# Swapping side chains on a minibinder for a viral HD domain protein

The target was an HD domain-containing protein from a viral metagenome, possibly a single domain of it: MTSSLFSKIFHFVLLMTQKYNIDESHGLSHSMNVLHFAHNIYNDELKKIPYIKSHEKIICVSSILHDMCDKKYVNQDTGINEISVFLGDTHKVSPEEITVIKHIIGTMSYSTVKKNGFPNLHEYQPAYHIVREADLLTAYDFDRCMIYNMNRQNGNIETAFDNACDLFENRVFKHRTDGLLLTDYALKQDYLLKQIAQNRMSVWKNILNNRNMH

The starting design was a 66-residue minibinder: MPSKEEIEEFMKEVLKDFSPEKRKILEEFVYLMAEENVDLELLRMFIEHMDDEFIEDIKKWLERRR

Structure prediction before any mutation:
């Protein structure tokens, strides 16, 4: 039955992205990829912290829905209210669970954490970090960042590459040293994903160099 | 990232019980999600629990992208 609930929630994400014109970088595929990382982190953390077994639903639902309150597209209070109504109408998420989900979603973004630090969610602190770190791990895709920047730079590939490299060097590659990755799984994934991203950066640099030589 | 052959085998197995119209919609959807590096086992679970209303909304979404 958990899979049936998640399908309903993914359908809600599709409808929300269309309603608010949320671009694809924060759409359905992103929600699926955050859930994938969150579930992997959860399974690894469950070995050390058995009580989080009762928080699996909170973790998964927060992961799927977290971007539906992105201030860029949706007023955050409005988005949180729509999520709350939707989850209540499923009759599968308790009011107490909804309260925690809203708190996680409202405080997990990179910019909110950099500004305000981590909230204290008491017994739900591991769930908060699992969801937050899952989202951070999706950001290591250099090709996706490059495409996003090319769209914003009117096709200026050199400027898009410089902007993407600045983001990775100044934000993505600093997640570990900034204290933003606390789980063992995320720390291991940081090494692997960073190496992949660096290889992709080199590929793009070679492409740009070959264009300039012509 | 799954190969073209892996994606085609996934679609033959996962989409076999859908009508031809729904299969066409879901094949396009599967290729798009695979390009976004969505995990195929997660995608299988997702497709197996879709209702017709969701598939219709995916069709509308795909049409807007063209």
């Amino acid at each position: 039955m958990t899979s049936s609930l998640f399908s309903k929630i993914f359908h809600f994400v599709l409808l929300m992205t269309q309603k608010y014109n949320i671009d694809e970088s924060h759409g359905l595929s992103h929600s699926m990829n955050v859930l994938h990382f969150a579930h992997n982190i959860y399974n690894d953390e469950l070995k050390k912290i058995p009580y989080i077994k009762s928080h699996e639903k909170i973790i998964c639902v927060s992961s799927i829905l977290h971007d539906m309150c992105d201030k860029k597209y949706v007023n955050q209070d409005t988005g949180i209210n729509e999520i709350s109504v939707f989850l209540g109408d499923t009759h599968k998420v308790s009011p107490e669970e909804i309260t925690v989900i809203k708190h996680i979603i409202g405080t997990m973004s990179y910019s909110t954490v950099k500004k305000n630090g981590f909230p204290n969610l008491h017994e739900y602190q591991p769930a908060y970090h699992i969801v937050r770190e899952a989202d951070l791990l999706t950001a290591y895709d250099f090709d996706r960042c490059m495409i996003y920047n090319m769209n914003r730079q009117n096709g200026n590939i050199e400027t898009a590459f410089d902007n993407a490299c600045d983001l990775f060097e100044n934000r993505v590659f600093k997640h570990r040293t900034d204290g933003l990755l606390l789980t063992d799984y995320a720390l291991k994934q940081d090494y692997l994903l960073k190496q992949i991203a660096q290889n992709r950066m080199s590929v793009w640099k070679n492409i740009l160099n070959n264009r300039n030589m012509h | 990232m799954p190969s073209k052959e892996e994606i085609e085998e996934f679609m033959k197995e996962v989409l076999k019980d859908f009508s031809p119209e729904k299969r066409k919609i879901l094949e396009e959807f599967v290729y798009l999600m695979a390009e976004e590096n969505v995990d195929l086992e997660l995608l299988r679970m997702f497709i197996e629990h879709m209702d017709d209303e969701f598939i219709e909304d995916i069709k509308k979404w795909l049409e807007r992208r063209r």

The site lay mainly on two helical stretches of the target. Phe10, Leu14, Leu28 and Met32 provided a hydrophobic surface, joined by polar residues such as Ser7, His11, Gln18 and Ser29, with acidic Glu24 in the connecting loop. The binder met it with helices 2, 3 and 4 and a short loop.

All structures and binding outcomes here were computed, not measured. Each candidate added swaps to the current lead, meaning the best design so far, and was compared with it. Swapped residues always belong to the binder.

## Val38 to Met, Phe46 to Met, Asp57 to Gly, Arg65 to Gln

These four swaps made predicted binding much weaker. Val38 and Phe46 had both touched the target's Met32, Asp57 had hydrogen-bonded to its His11, and Arg65 had formed a salt bridge with its Glu24. The candidate could not be placed reliably, so no single swap could be blamed. The starting design remained the lead.

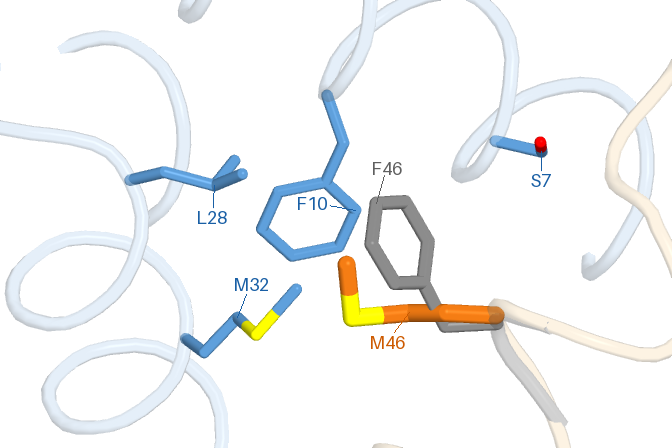
Phe46 to Met, overlaid on the earlier pose, with the old side chain gray, the new one orange and target Ser7, Phe10, Leu28 and Met32 blue. Each close-up shows one of several predicted models, with close polar atoms joined by dashes; the text counts only contacts that most of the models share.

## Glu36 to Asp, Phe46 to Ile

With Asp36 and Ile46, the candidate was predicted to bind far more tightly, and it became the current lead. On helix 2, Asp36 gave up a salt bridge to target Arg144, but escaped the like charge of target Glu24 and gained a hydrogen bond to Ser29. On helix 3, Ile46 retained contact with target Phe10 and Met32 and added a backbone hydrogen bond with Ser7. Less repulsion, a better fit or both may explain the gain.

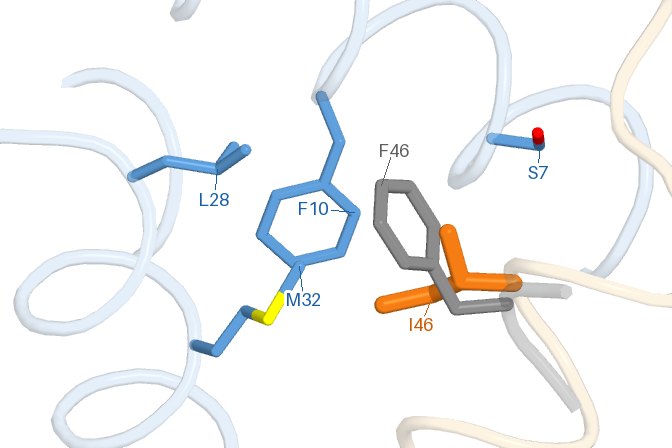
Phe46 to Ile beside target Ser7, Phe10, Leu28 and Met32.

## Met45 to Leu, Arg64 to Lys

Introducing Leu45 and Lys64 was predicted to be harmless, without displacing the lead. Met45 had rested against target Ser3 and Phe6, whereas leucine only grazed Ser3. Arg64's hydrogen bond to target Gln18 also dwindled to a faint touch, suggesting that these contacts were dispensable here.

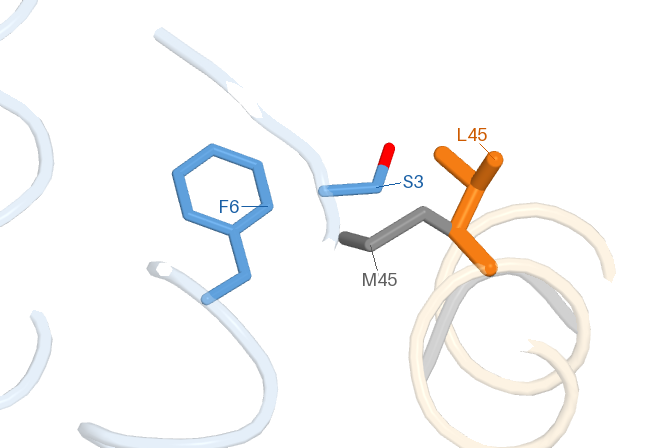
Met45 to Leu near target Ser3 and Phe6.

## Met33 to Leu, Leu43 to Asn

Leu33 and Asn43 together were expected to hurt binding and were dropped. Leu33 preserved methionine's contacts with target Ser29 and Met32, but Asn43 lost leucine's hold on Met32. A polar amide is a poor partner for that greasy side chain, making position 43 the likelier cause.

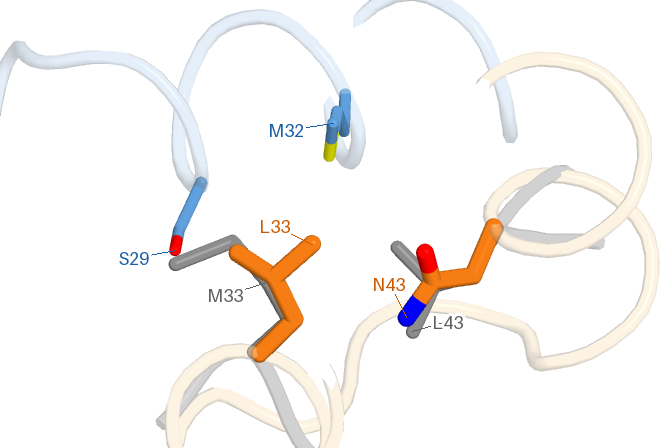
Met33 to Leu and Leu43 to Asn with target Ser29 and Met32.

## Asp36 to Gln, Arg64 to Lys

Predicted binding was about the same with Gln36 and Lys64, so the lead stood. Glutamine reproduced aspartate's hydrogen bond to target Ser29 and the backbone bond with Asn33, while Lys64 again only brushed target Gln18. Position 36 apparently did not need a negative charge.

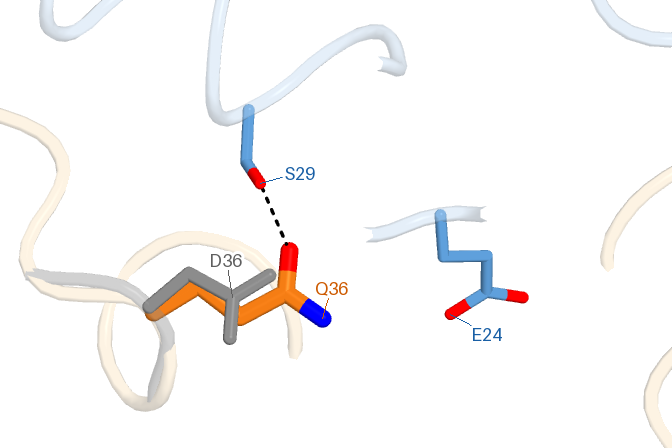
Asp36 to Gln beside target Glu24 and Ser29.

## Phe29 to Trp, Val38 to His, Asp57 to His, Ile58 to Phe

This candidate was much less likely to bind, by the model, and was set aside. The old residues had met target Leu28, Met32, His11 and, faintly, Leu14, respectively. Every replacement was bulkier, so crowding is plausible, but there was no trustworthy arrangement in which to check.

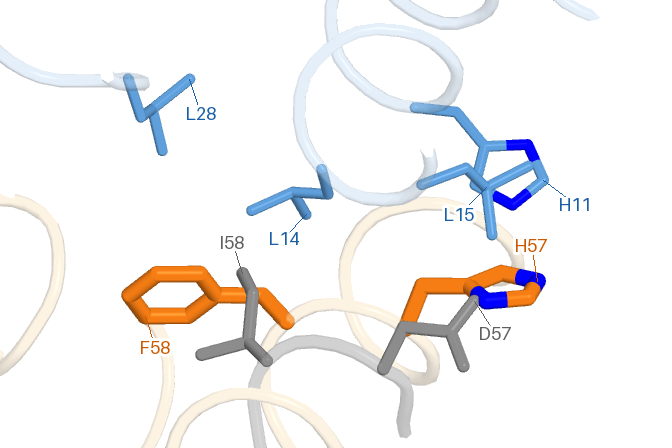
Asp57 to His and Ile58 to Phe near target His11, Leu14, Leu15 and Leu28.

## Met33 to Ala, Asp36 to Thr, Met45 to Leu, Trp61 to Thr

The combination was predicted to be very harmful, and the lead was unchanged. Met33 had covered target Ser29 and Met32, while Trp61, on helix 4, had lain against target Leu14 and Gln18. Alanine and threonine offer far less surface to bury, a possible explanation that the uncertain complex could not confirm.

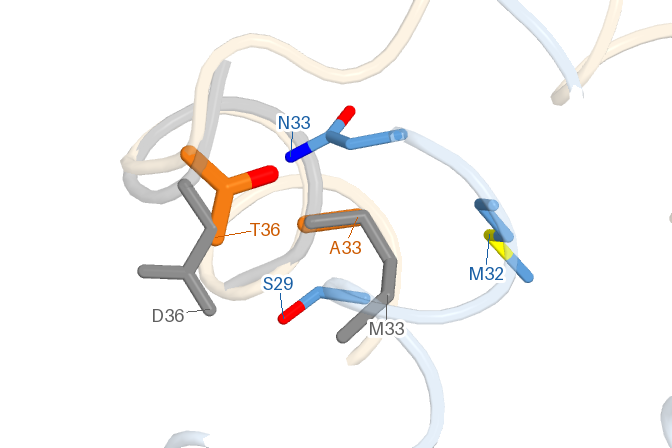
Asp36 to Thr and Met33 to Ala, overlaid on the earlier pose, with target Ser29, Met32 and Asn33.

## Leu42 to Trp, Trp61 to Asp

Predicted binding became much weaker with Trp42 and Asp61, and neither was kept. Leu42, on helix 3, had nestled against target Met32 and Leu35, where tryptophan may be too large. Asp61 put a charge in place of the ring that had covered target Leu14. The new contacts could not be reliably modelled.

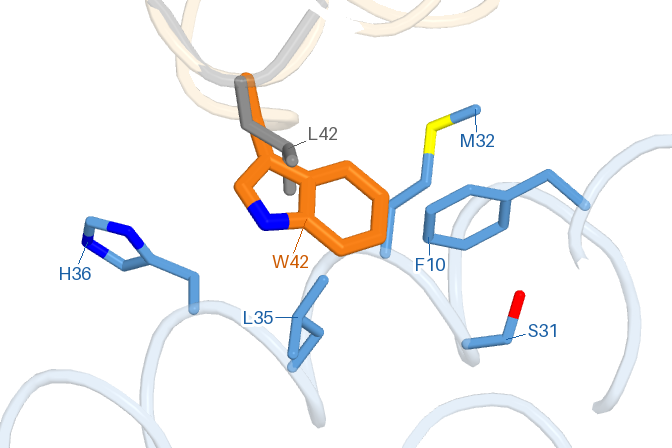
Leu42 to Trp, overlaid on the earlier pose, among target Phe10, Met32, Leu35 and His36.

## Phe54 to Leu, Arg65 to Lys

The candidate carrying Leu54 and Lys65 was predicted to bind far more weakly and was discarded. Lys65 maintained the salt bridge to target Glu24. Leu54 still touched target Phe10 and His11, but exchanged Leu14 for Ser7. Further along helix 4, Asp57 lost target Leu15 and Trp61 lost target Gln18, so the helix may have sat less well. Binder Asp36 also came close to the like charge of target Glu24.

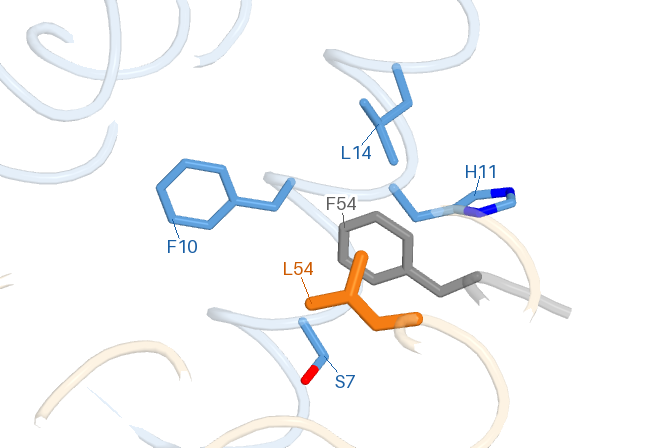
Phe54 to Leu beside target Ser7, Phe10, His11 and Leu14.

## Val38 to Glu, Trp61 to Tyr

Glu38 with Tyr61 was predicted to be harmful, leaving the lead in place. Tyrosine kept the contacts with target Leu14 and Gln18 and added a hydrogen bond to Glu24. In the binder's loop, however, Glu38 lost valine's contacts with target Ser29 and Met32, and nearby Asp36 let go of Ser29 too. A charge at this snug loop position seems the more probable problem.

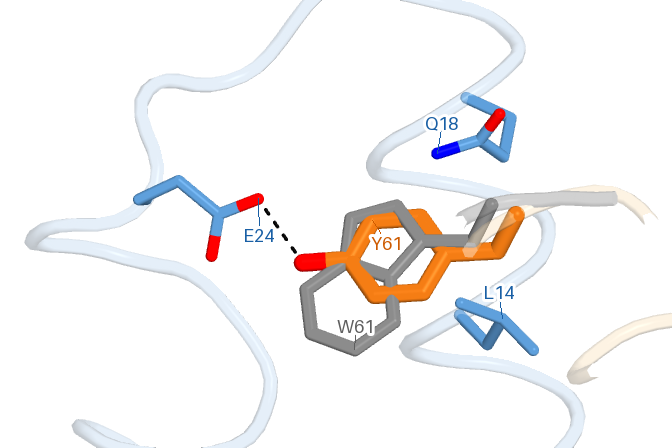
Trp61 to Tyr with target Leu14, Gln18 and Glu24.

## Leu32 to Phe, Asp36 to His, Ile46 to Tyr, Phe54 to Met

Predicted binding was stronger with these four swaps, and all passed into the current lead. Leu32 had made no lasting contact, but Phe32 reached target Glu24, as did the binder's new His36, which lacked aspartate's negative charge and its hydrogen bond to target Ser29. Tyr46 stayed against target Phe10 and Met32 and extended to His11 with a hydrogen bond, a plausible match of ring and hydroxyl to a mixed surface.

Met54 touched only target His11, but binder Ile58 now settled against target Leu14, perhaps compensating for the lost phenylalanine. The credit belongs to the set, since no swap was tested alone.

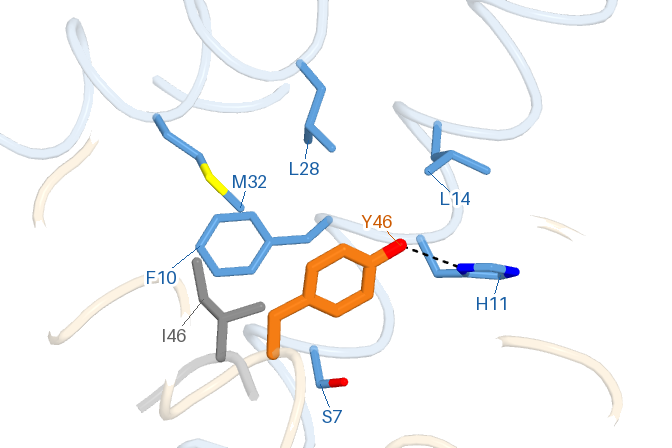
Ile46 to Tyr among target Ser7, Phe10, His11 and Met32.

## Tyr46 to His, Met54 to Trp

His46 and Trp54 were expected to hurt binding badly and were not adopted. Both old residues had touched target His11, with Tyr46 also spanning Ser7, Phe10 and Met32. A smaller, more polar ring at 46 and a bulkier one at 54 may have spoiled that shared fit, though no dependable complex emerged.

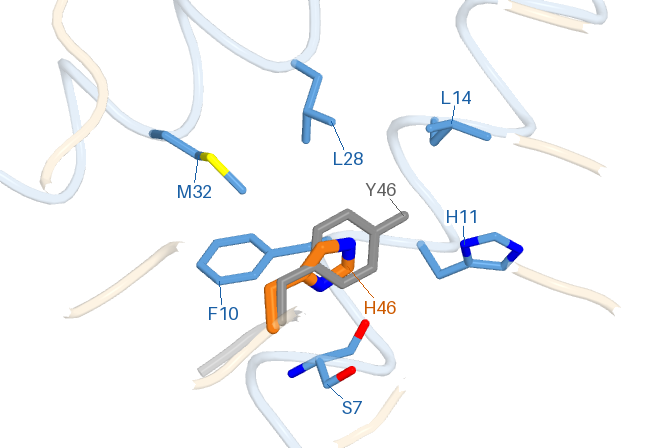
Tyr46 to His, overlaid on the earlier pose, near target Ser7, Phe10, His11 and Met32.

## Met45 to Tyr, Lys60 to Phe

With Tyr45 and Phe60, the candidate was predicted to bind more weakly, so the lead held. Tyr45 added contacts with target Ser7 and Phe10 and hydrogen bonds to the backbone of Ser3 and Phe6. Phe60 retained a backbone bond with target Gln18. These local contacts do not explain the decline. Losses elsewhere might: Ile58 left target Leu14, and Arg64 lost its bond to the backbone of target Gln18.

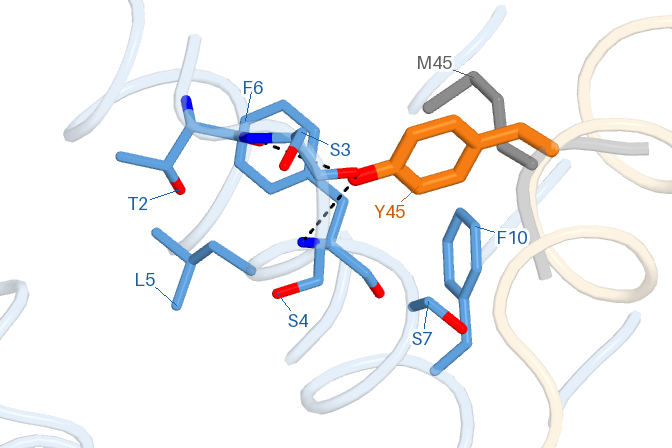
Met45 to Tyr beside target Ser3, Phe6, Ser7 and Phe10.

## Phe29 to Trp, Asp57 to Glu, Arg64 to Leu, Arg65 to Tyr

By the model, these swaps left the candidate far less likely to bind, and none was retained. The two arginines had supplied hydrogen bonds to target Gln18, Asn21 and the Ile22 backbone, plus the salt bridge to Glu24. Leucine and tyrosine probably could not replace that network, but without a credible placement, Trp29 and Glu57 remained suspects too.

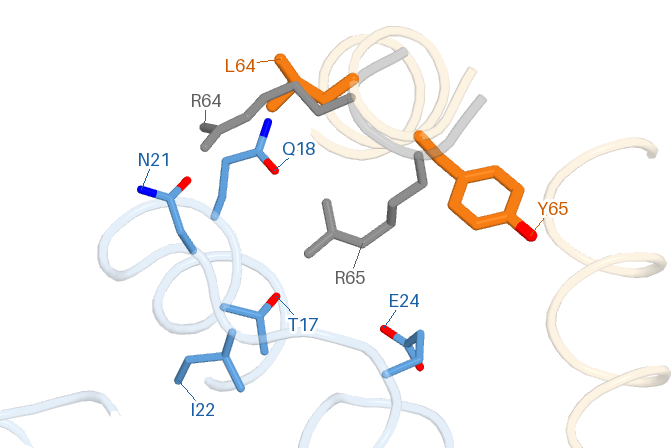
Arg65 to Tyr and Arg64 to Leu, overlaid on the earlier pose, with target Gln18, Asn21, Ile22 and Glu24.

## Phe29 to Tyr, His49 to Asn, Trp61 to Thr, Arg64 to Leu

Much weaker predicted binding followed these swaps, which were also dropped. They altered residues across the interface: Phe29 at target Leu28, His49 at target Ser3, Ser4 and Ser7, and Trp61 and Arg64 around target Gln18. Losing tryptophan's broad ring and its hydrogen bond to target Thr17 may have mattered, but the new geometry was too uncertain to tell.

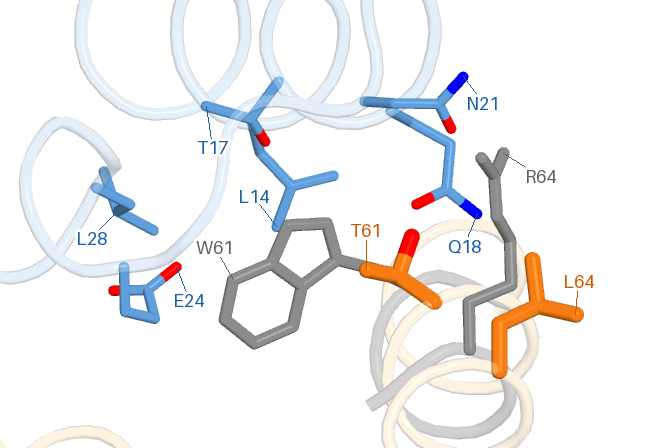
Trp61 to Thr and Arg64 to Leu, overlaid on the earlier pose, near target Leu14, Thr17, Gln18 and Asn21.

## Val38 to Tyr, Met45 to Ala, Met54 to Leu, Trp61 to Phe

This set was predicted to be strongly harmful, and the lead stayed. Tyrosine may have crowded valine's place beside target Ser29 and Met32, alanine offered less reach toward target Phe6, and phenylalanine lacks the ring NH that lets tryptophan donate a hydrogen bond. With no convincing bound structure, neither these effects nor that of Leu54 near target His11 could be separated.

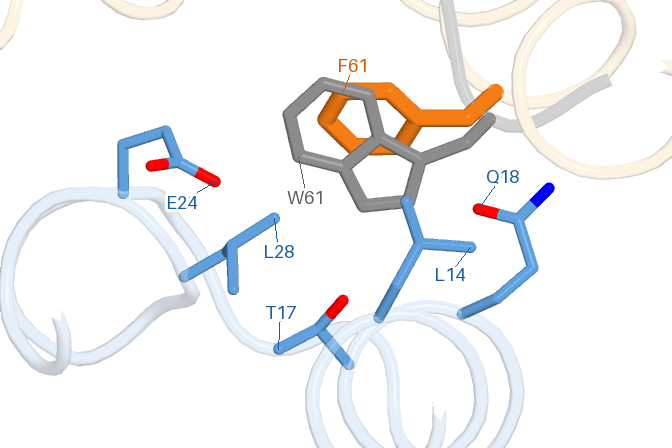
Trp61 to Phe, overlaid on the earlier pose, beside target Leu14, Thr17, Gln18 and Glu24.

## The final design

The best design overall was: MPSKEEIEEFMKEVLKDFSPEKRKILEEFVYFMAEHNVDLELLRMYIEHMDDEMIEDIKKWLERRR

It differed from the start by Leu32 to Phe, Glu36 to His, Phe46 to Tyr and Phe54 to Met. Its predicted binding was far stronger, and its interface was modelled with confidence.

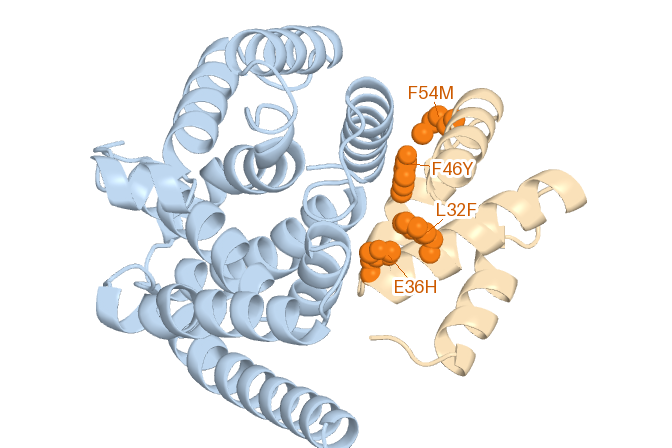
The final complex, with the target pale blue, the binder pale orange and the side chains that differ from the start as orange spheres.

## What this target wants from a binder

The predictions favor hydrophobic cover for target Phe10, Leu28 and Met32, supplied by binder Phe29, Met33, Val38, Leu42, Leu43 and position 46. Isoleucine and tyrosine at 46 each appeared in an improved design, with tyrosine also bonding to target His11. At binder position 36, they favor a polar residue that touches target Ser29 without bringing negative charge close to Glu24, a residue that binder Phe32 also leaned against.

On helix 4, they favor keeping target Leu14 covered, through Trp61 with either Phe54 or Ile58, and retaining Asp57 and Arg65 as partners for target His11 and Glu24.

They disfavor charge or bulk at binder position 38, a large ring at 42, a polar residue at 43 and a small one at 61. Because every swap came with others, these preferences are inferences from combinations. Extra contacts in one spot, as Tyr45 made, did not ensure stronger predicted binding when others slipped away.